# Mutating a nanobody against a YegS/DAGK C-terminal domain-containing protein

The target is a YegS/DAGK C-terminal domain-containing protein from an Actinomycetes bacterium.

Target sequence: MTIRKGEEWGTRIIAPEQLVMLSDDAQLAQLDPDSIGVLLGGDIHHTLGAPSPVLPGAECTQLNIDAIQVTVTTYLLEEFTVLASSRVEIGYFRPRIFKRQRYKCITNGGVIEGRNLAPRAHPNDGVLDCVEISAEMTFRDRLTAMRKAVSGTHIPHPQIQVSRSETFADLGGSNRPDLLIDGRVVPDWLTFSVTVIPDYWKIVV

Starting nanobody, numbered sequentially along the chain: QVQLQESGGGLVQPGGSLRLSCAASGSLFSFIGTGWYRQPPGKQREWVATIARDGDTYYADSVKGRFAISRDNAKNTVYLQMNDLKPEDTAVYYCNAKTEFLSSWGQGTQVTVSS

A model of the two together, with the target as the first chain:
């Protein structure tokens, strides 16, 4: 069952014999929902504090992890649907000198590549966090925001919007930035939407 | 539901040109994109070109440089200008438009390229 941040998370168990070792967020995204995983790396792993791996037979805590269901329409005017475990992004958080683009990150966890980009995010609260940076934010302000994001102090800011929802959508529009799903580029997208799937994966820590 | 009506097909000699039209009963701004598919005789339907809501255009490799997709928002019409036509361009051409919820197709217009 989903929880609110600050509530007790997980159930104490003895680790089963069958555990799936997951080296990154992409492998978590491919985990069979009937299996139990152990995170060895990735953004979700670091969001949890990078706990040591659990061995079969050990006392551990079983946690549920929400999934991000992503539906994309491309230039073929056809849809495809995939799962993400960590994030869906439009554009790049790292600033660019010659090209100002809007940035959006819809995330399941708060830590993204070593930054606390969504400090209030939780991987099992049944909602997703969205952080948006206006295309009008200057290069200098983007550098400052990137530096402050290490500790999560980049918010509040008038050009950074934060929201929480079970769903988000993006209608694309002019000068569409790259779409990235768990860090991998999806070429030639026109629109996308996301929906949270609560309690989709099971892991032990 | 939006209706799509193709027109402009016909018989043309190799090297000739045709302009196809796809008139929509509703606003083109309600679509994610509008495109053209074609079905050659005895073959599967294949993608030809798309114009996205924001005006970006996309083409299949087989038609790039010869075909141009465009639109007139005031007339709610999308066009496919087909130049340097070849016998392999012979097909029924279908207009397709997609919203967030629905995909709409026209009835098709025949293009025949033969000497």
């Amino acid at each position: 069952m989903t929880i609110r941040k600050g509530e007790e998370w997980g159930t104490r168990i003895i680790a089963p014999e069958q555990l799936v070792m997951l080296s990154d967020d992409a492998q978590l995204a491919q985990l069979d929902p009937d299996s139990i995983g152990v995170l060895l790396g990735g953004d979700i792993h670091h969001t949890l504090g990078a706990p040591s791996p659990v061995l079969p037979g050990a006392e551990c805590t079983q946690l549920n992890i929400d999934a991000i269901q992503v539906t994309v329409t491309t230039y073929l005017l056809e849809e495809f649907t995939v799962l993400a475990s960590s994030r869906v992004e439009i554009g790049y958080f790292r600033p660019r000198i010659f090209k100002r683009q809007r940035y959006k990150c819809i995330t399941n966890g708060g830590v993204i590549e070593g930054r606390n980009l969504a400090p209030r995010a939780h991987p099992n609260d049944g909602v997703l966090d969205c952080v948006e940076i206006s295309a009008e934010m200057t290069f200098r302000d983007r550098l400052t925001a990137m530096r402050k994001a290490v500790s999560g102090t980049h918010i509040p800011h008038p050009q950074i919007q934060v929201s929480r929802s079970e769903t988000f959508a993006d209608l694309g529009g002019s000068n569409r930035p790259d779409l990235l799903i768990d860090g991998r580029v999806v070429p030639d997208w026109l629109t996308f939407s996301v929906t949270v799937i609560p309690d989709y994966w099971k892991i032990v820590v | 539901q939006v209706q799509l009506q193709e027109s402009g097909g016909g018989l043309v000699q190799p090297g000739g040109s045709l302009r196809l039209s796809c008139a929509a009963s509703g606003s083109l701004f309600s679509f994610i994109g509008t495109g053209w598919y074609r079905q050659p005789p005895g073959k599967q339907r294949e993608w030809v070109a798309t114009i996205a809501r924001d005006g970006d255009t996309y083409y299949a490799d087989s038609v790039k440089g010869r075909f141009a997709i465009s639109r007139d928002n005031a007339k709610n019409t999308v066009y496919l200008q087909m130049n340097d036509l070849k016998p392999e361009d012979t097909a029924v051409y279908y207009c397709n438009a997609k919203t967030e919820f629905l995909s709409s197709w026209g009835q098709g217009t025949q293009v025949t390229v033969s000497s």

All structures and binding changes described here were computed, and none was measured in the lab.

## T50V

Nanobody residue T50, in CDR2, hydrogen-bonded to the backbone of target Y75 and lay against Y75 and L77. With valine there, predicted affinity fell sharply, and the mutant could not be placed reliably on the target. Valine is nearly threonine's shape but has no hydroxyl, so the hydrogen bond was probably important. The starting design remained the parent.

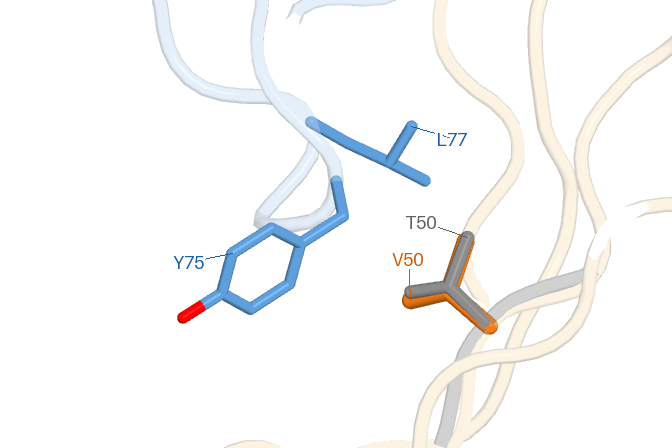
T50V overlaid on the parent's pose near Y75 and L77, with the old side chain gray, the new one orange and target residues blue. Each close-up shows one of several predicted models, with close polar atoms joined by dashes; the discussion ignores those that don't recur across predictions.

## Y58F and E100D

In CDR2, Y58 touched target Y75, D188 and L190 and hydrogen-bonded to R176, while E100 in CDR3 rested on target L171. The double mutant performed about as well as the parent in silico and was not kept. F58 retained only Y75 and L190, and D100 made no steady contact. Unless the two effects cancelled, the tyrosine hydroxyl and the glutamate's reach mattered little here.

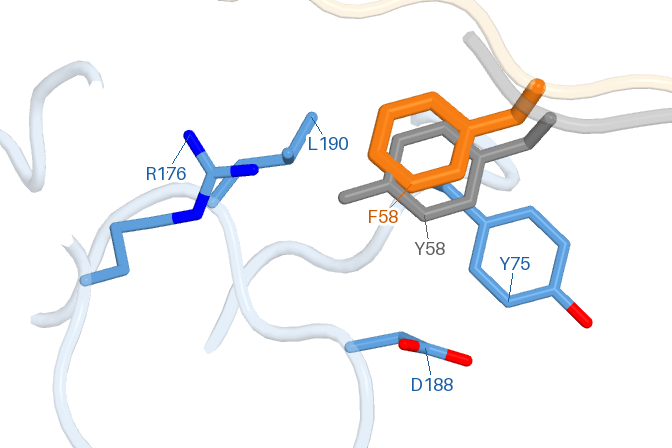
Y58F with target Y75, R176, D188 and L190.

## D54Y

D54, in CDR2, sat against the target loop at G173 and S174 and formed a salt bridge with R176. Tyrosine was predicted to improve binding, and this mutant became the parent. Y54 gave up the salt bridge but still covered G173 and S174. A flat ring may suit the exposed backbone around a glycine, and the nanobody's D56 remained to pair with R176.

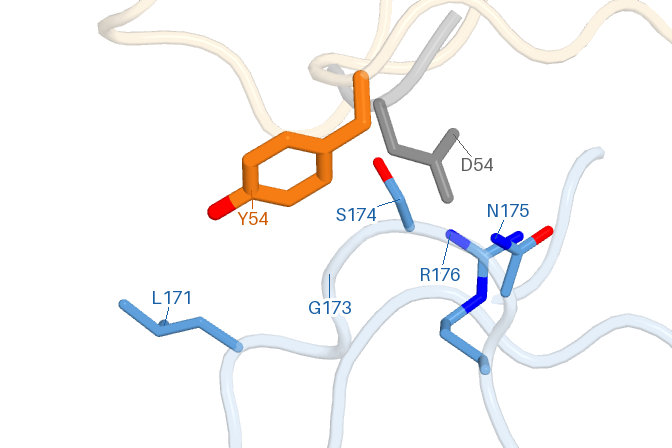
D54Y beside target L171 and the G173 to R176 loop.

## Y54L and D56E

Y54 covered target G173 and S174, and its CDR2 neighbor D56 was paired with R176. Changing both was predicted to destabilize the complex greatly, so the parent stayed. L54 reached only G173, while E56 kept the salt bridge and also touched G173 and S174. The nanobody's Y58 lost contact with target D188. Losing the ring or crowding the loop with a longer acid could each be responsible.

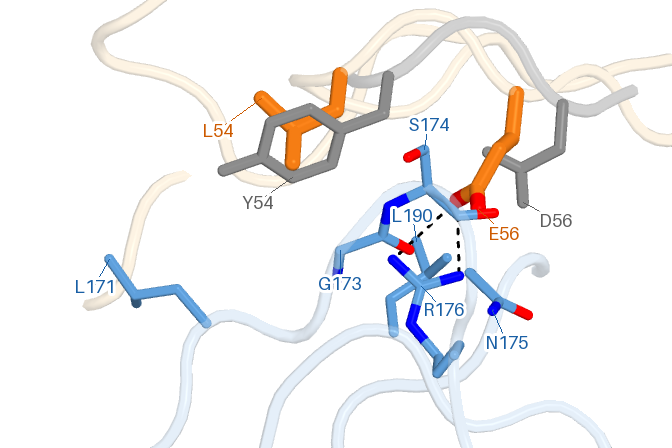
Y54L and D56E with target L171, G173 to R176, and L190.

## Y58I and E100K

Y58 met target Y75, R176, D188 and L190, whereas E100 now only grazed E79 and L171. This mutant underperformed badly in silico and was dropped. It had no dependable binding pose to inspect. Removing the ring and reversing a charge are both plausible causes, and the pair cannot separate them.

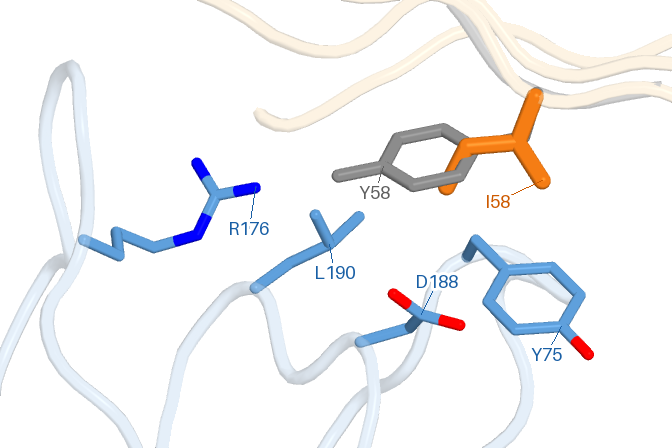
Y58I overlaid on the parent's pose near target Y75, R176, D188 and L190.

## E100Y

Next, E100 alone was changed, from the same marginal contact with target E79 and L171. Predicted affinity fell, and the parent was retained. Y100 did settle against L171, so the contacts do not explain the loss. An added contact need not make a better design.

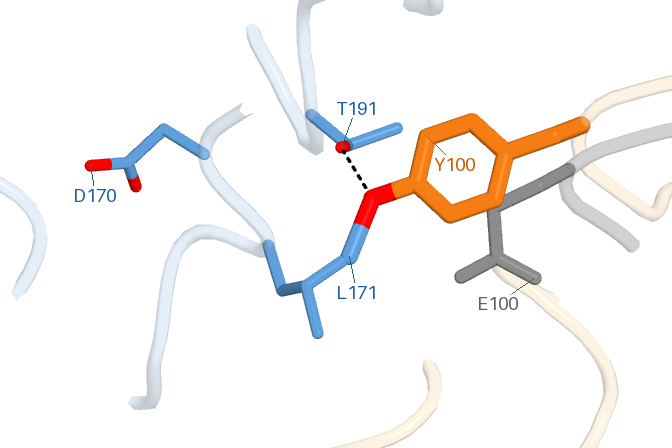
E100Y with target D170, L171 and T191.

## Y58L

Y58, which lay against target Y75, D188 and L190 and bonded to R176, became leucine. The mutation was predicted to impair binding and was not kept. L58 still touched Y75 and D188 but lost L190 and the hydrogen bond. Phenylalanine had also lacked that bond in a tolerated double mutant, so the likelier cost was losing a ring that spans Y75 and L190.

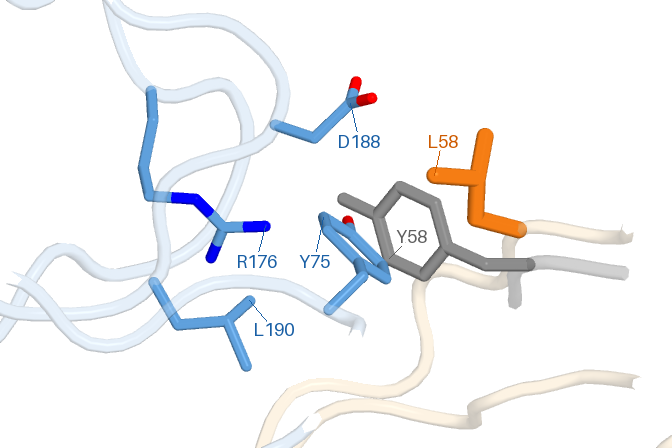
Y58L among target Y75, R176, D188 and L190.

## T50Y

Tyrosine replaced T50, the residue bonded to the target's Y75 backbone and nestled against L77. The mutant fell far below the parent in silico and was discarded. No convincing pose emerged. Tyrosine has a hydroxyl, but at the far end of a bulky ring. Together with valine, this suggests that the site needs a hydroxyl on a short side chain.

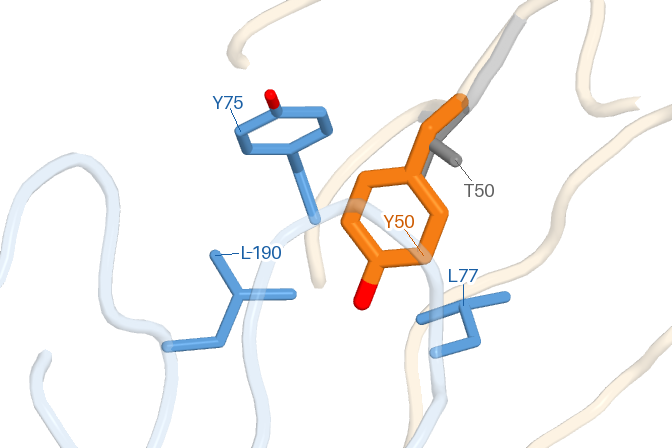
T50Y overlaid on the parent's pose near target Y75, L77 and L190.

## G35F

G35, in CDR1, made only slight contact with target L77. Phenylalanine was predicted to impair binding severely, so glycine stayed. The mutant's placement on the target was uncertain. There was probably no room for a ring beneath the target's Y75 to L77 segment, though a disturbed nanobody fold is also possible.

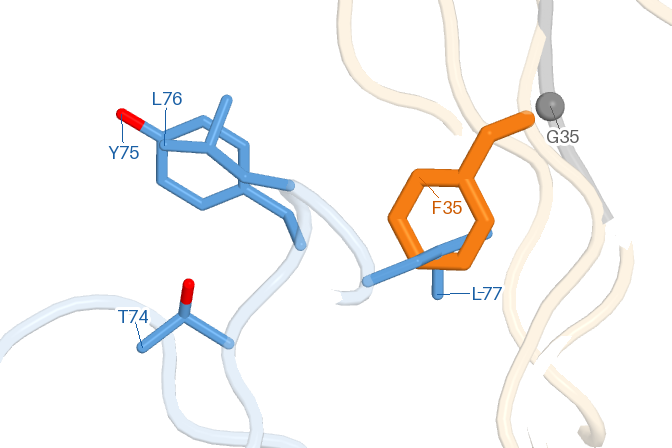
G35F overlaid on the parent's pose near target T74, Y75, L76 and L77.

## A52M

The methyl group of A52, in CDR2, rested against target L190. Methionine brought a steep fall in predicted affinity and was rejected. Again the complex had no well-defined arrangement. Alanine may already fill the available space, so that a longer side chain pushes L190 away despite being hydrophobic.

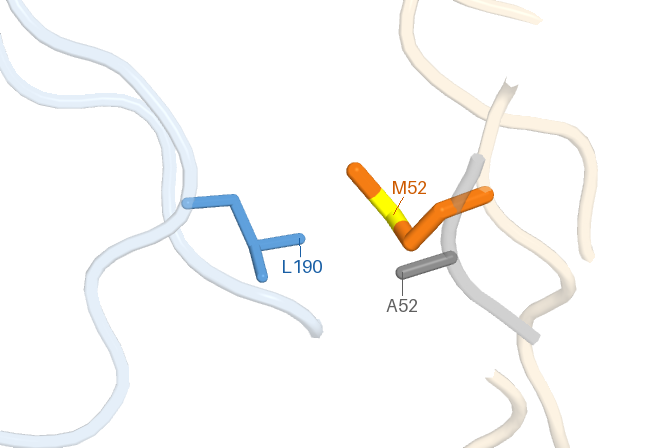
A52M beside target L190.

## N96I

N96, at the base of CDR3, only brushed target L76 and L77. The isoleucine mutant outperformed the parent in silico and replaced it. I96 sat firmly against L77, although the nanobody's Y58 lost its contact with D188. A hydrocarbon side chain is probably a better neighbor for leucine than a polar amide, which is costly to shield from water.

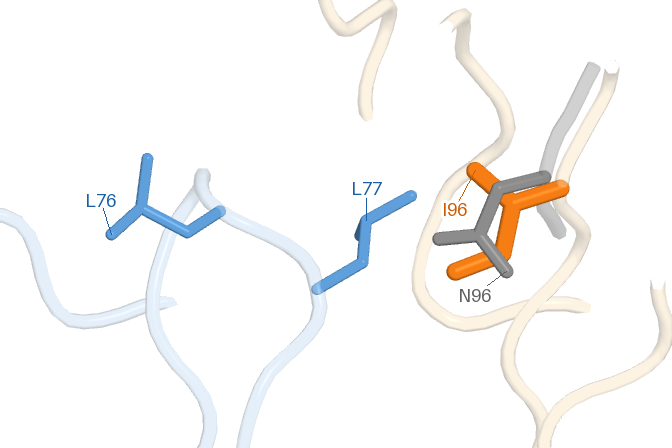
N96I with target L76 and L77.

## I32T and F101G

I32, in CDR1, touched target T73, L190 and T191, while F101 in CDR3 had no steady partner. Together the mutations were predicted to stabilize the complex, and both were carried forward.

T32 kept the old contacts and added a hydrogen bond to T191, and the G101 backbone bonded to target E79. Elsewhere in the nanobody, W47 gained a bond to the Y75 backbone, E100 met T71 and bonded to S193, and K98 lost T73. Threonine may suit the polar strand surface, and glycine may let CDR3 settle closer, but neither mutation was tested alone.

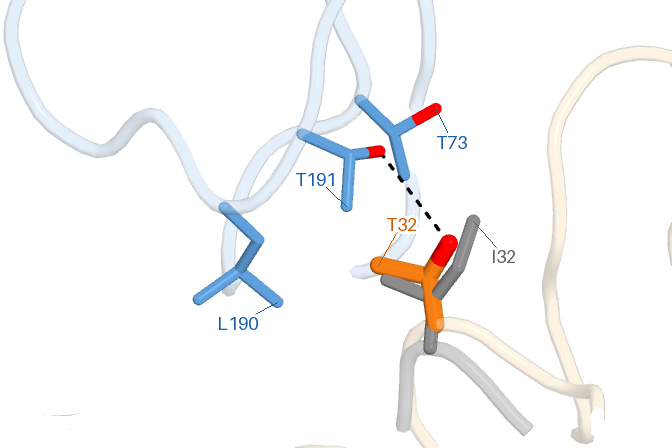
I32T with target T73, L190 and T191.

## Y54W

Y54, still lying over target G173 and S174, was enlarged to tryptophan. Predicted affinity was essentially unchanged, so tyrosine stayed. W54 additionally reached G172, R176 and L190, and the nanobody's D56 gained a hydrogen bond to S174, but T32 lost its bond to T191. The gains and the loss may have balanced.

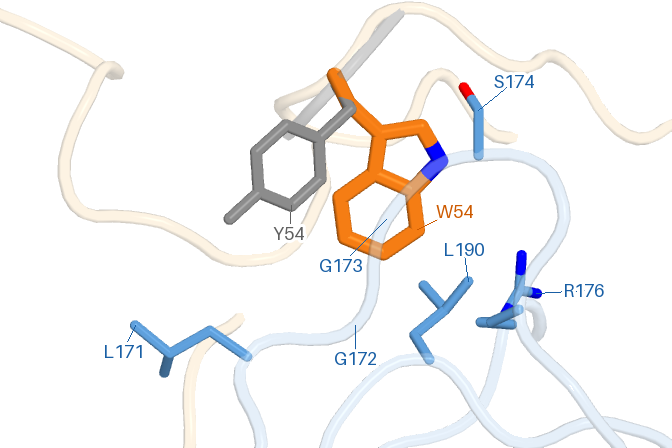
Y54W with target L171 to S174, R176 and L190.

## D56H

D56, the salt-bridge partner of target R176, became histidine. This mutant underperformed the parent in silico and was set aside. H56 touched S174 and bonded to its backbone, but the salt bridge was gone. With position 54 no longer acidic, the mutation probably left R176 without a counter-charge.

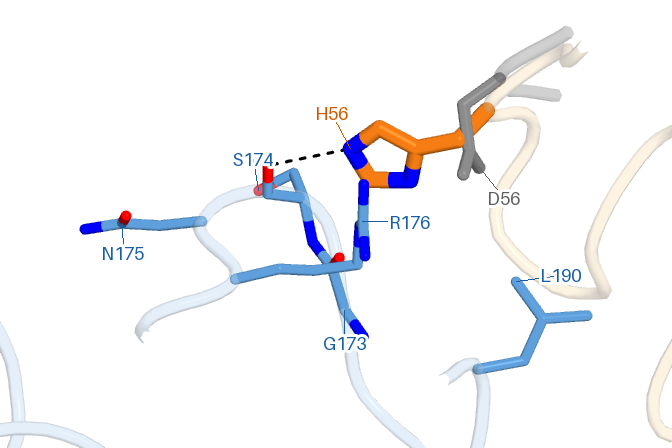
D56H near target G173 to R176 and L190.

## T32R and T99N

T32 touched target T73, L190 and T191 and bonded to T191, while T99 in CDR3 was only just in contact with E79. The pair was predicted to destabilize the complex and was not adopted. R32 kept the T191 bond but traded T73 and L190 for L171, which the nanobody's Y54 also now touched. N99 remained marginal. A poor fit for the long arginine is plausible, though N99 cannot be excluded.

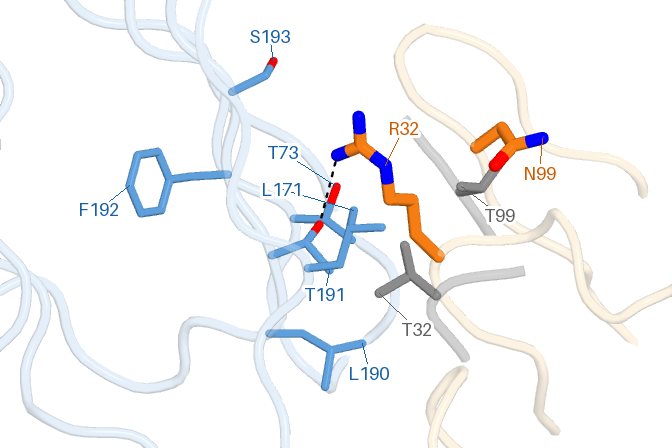
T32R and T99N, with target T73, L171 and L190 to S193.

## R53D and Y58L

R53, in CDR2, skimmed target L171, and Y58 lay on Y75 and L190 while bonding to R176. Predicted affinity dropped heavily, leaving the parent in place. D53 stayed peripheral, L58 held only Y75, and the nanobody's T32 lost both L190 and its bond to T191. Y58L had already been unfavorable alone. The larger loss here could reflect the charge reversal or the different parent.

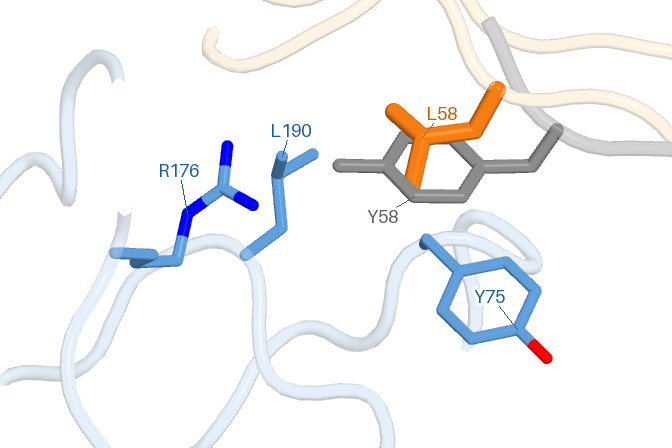
Y58L with target Y75, R176 and L190.

## T50H and D56E

T50 bonded to the target's Y75 backbone and touched Y75 and L77, and D56 paired with R176. The double mutant was predicted to impair binding greatly and was dropped. No trustworthy pose was found. Histidine fits the pattern of poorly tolerated replacements at position 50, but D56E had also appeared in a much weaker-ranking mutant, so either could have contributed.

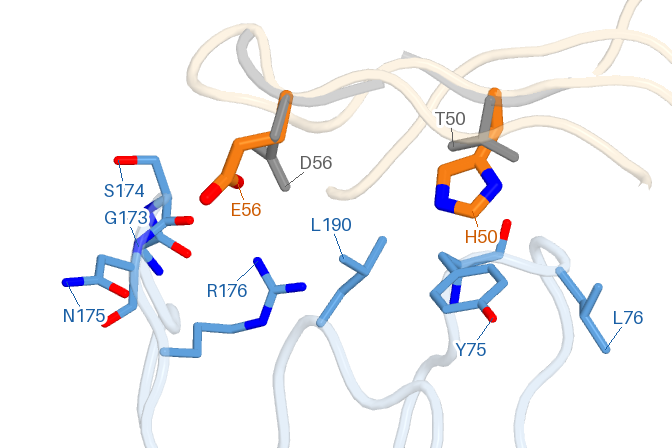
T50H and D56E overlaid on the parent's pose near target Y75, L76, G173 to R176, and L190.

## Y54F

Phenylalanine replaced Y54 over target G173 and S174. The mutant matched the parent in silico, and tyrosine was retained. F54 kept both contacts and added L171. Since all three aromatic residues were tolerated, the ring probably mattered more than the hydroxyl.

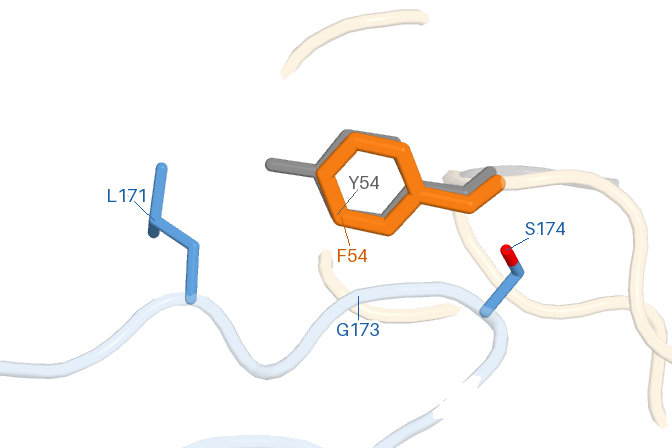
Y54F with target L171, G173 and S174.

## The best design

The best design carried I32T, D54Y, N96I and F101G. It far outperformed the starting nanobody in silico, and its interface was predicted with confidence.

Final sequence: QVQLQESGGGLVQPGGSLRLSCAASGSLFSFTGTGWYRQPPGKQREWVATIARYGDTYYADSVKGRFAISRDNAKNTVYLQMNDLKPEDTAVYYCIAKTEGLSSWGQGTQVTVSS

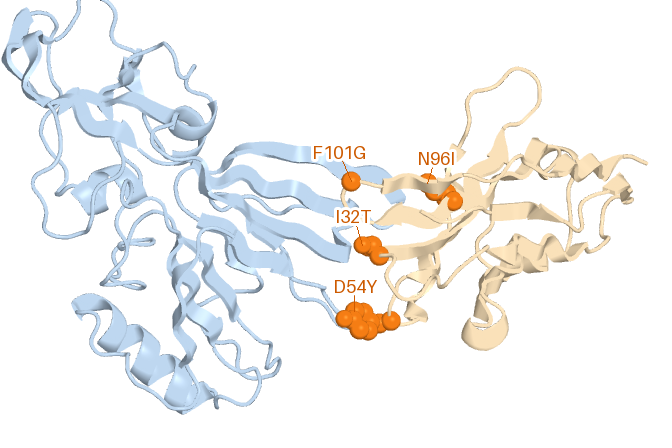
The final complex, with the target pale blue, the nanobody pale orange and the mutated side chains as orange spheres.

## What this target wants from a binder

At target Y75 to L77, the predictions favor backbone hydrogen bonds combined with close hydrophobic contact. The nanobody's T50 and framework W47 bonded to Y75, framework Y37 bonded to L76, and I96 supplied a nonpolar partner for L77. Y37 and W47 were never mutated, so their importance is inferred from contacts alone.

Around target L190 and the G173 to R176 loop, the predictions favor a small residue at nanobody position 52, aromatic rings at 54 and 58, and aspartate at 56 to pair with R176. Polar contacts completed the interface: T32 with target T191, E100 with S193, and both the untested K98 and the G101 backbone with E79. T32 and G101 are supported only as a pair.

The predictions argue against replacing T50, adding bulk at 35 or 52, exchanging the ring at 58 for an aliphatic side chain, or removing the charge at 56. Extra contacts from larger residues, such as W54 or Y100, brought no predicted gain.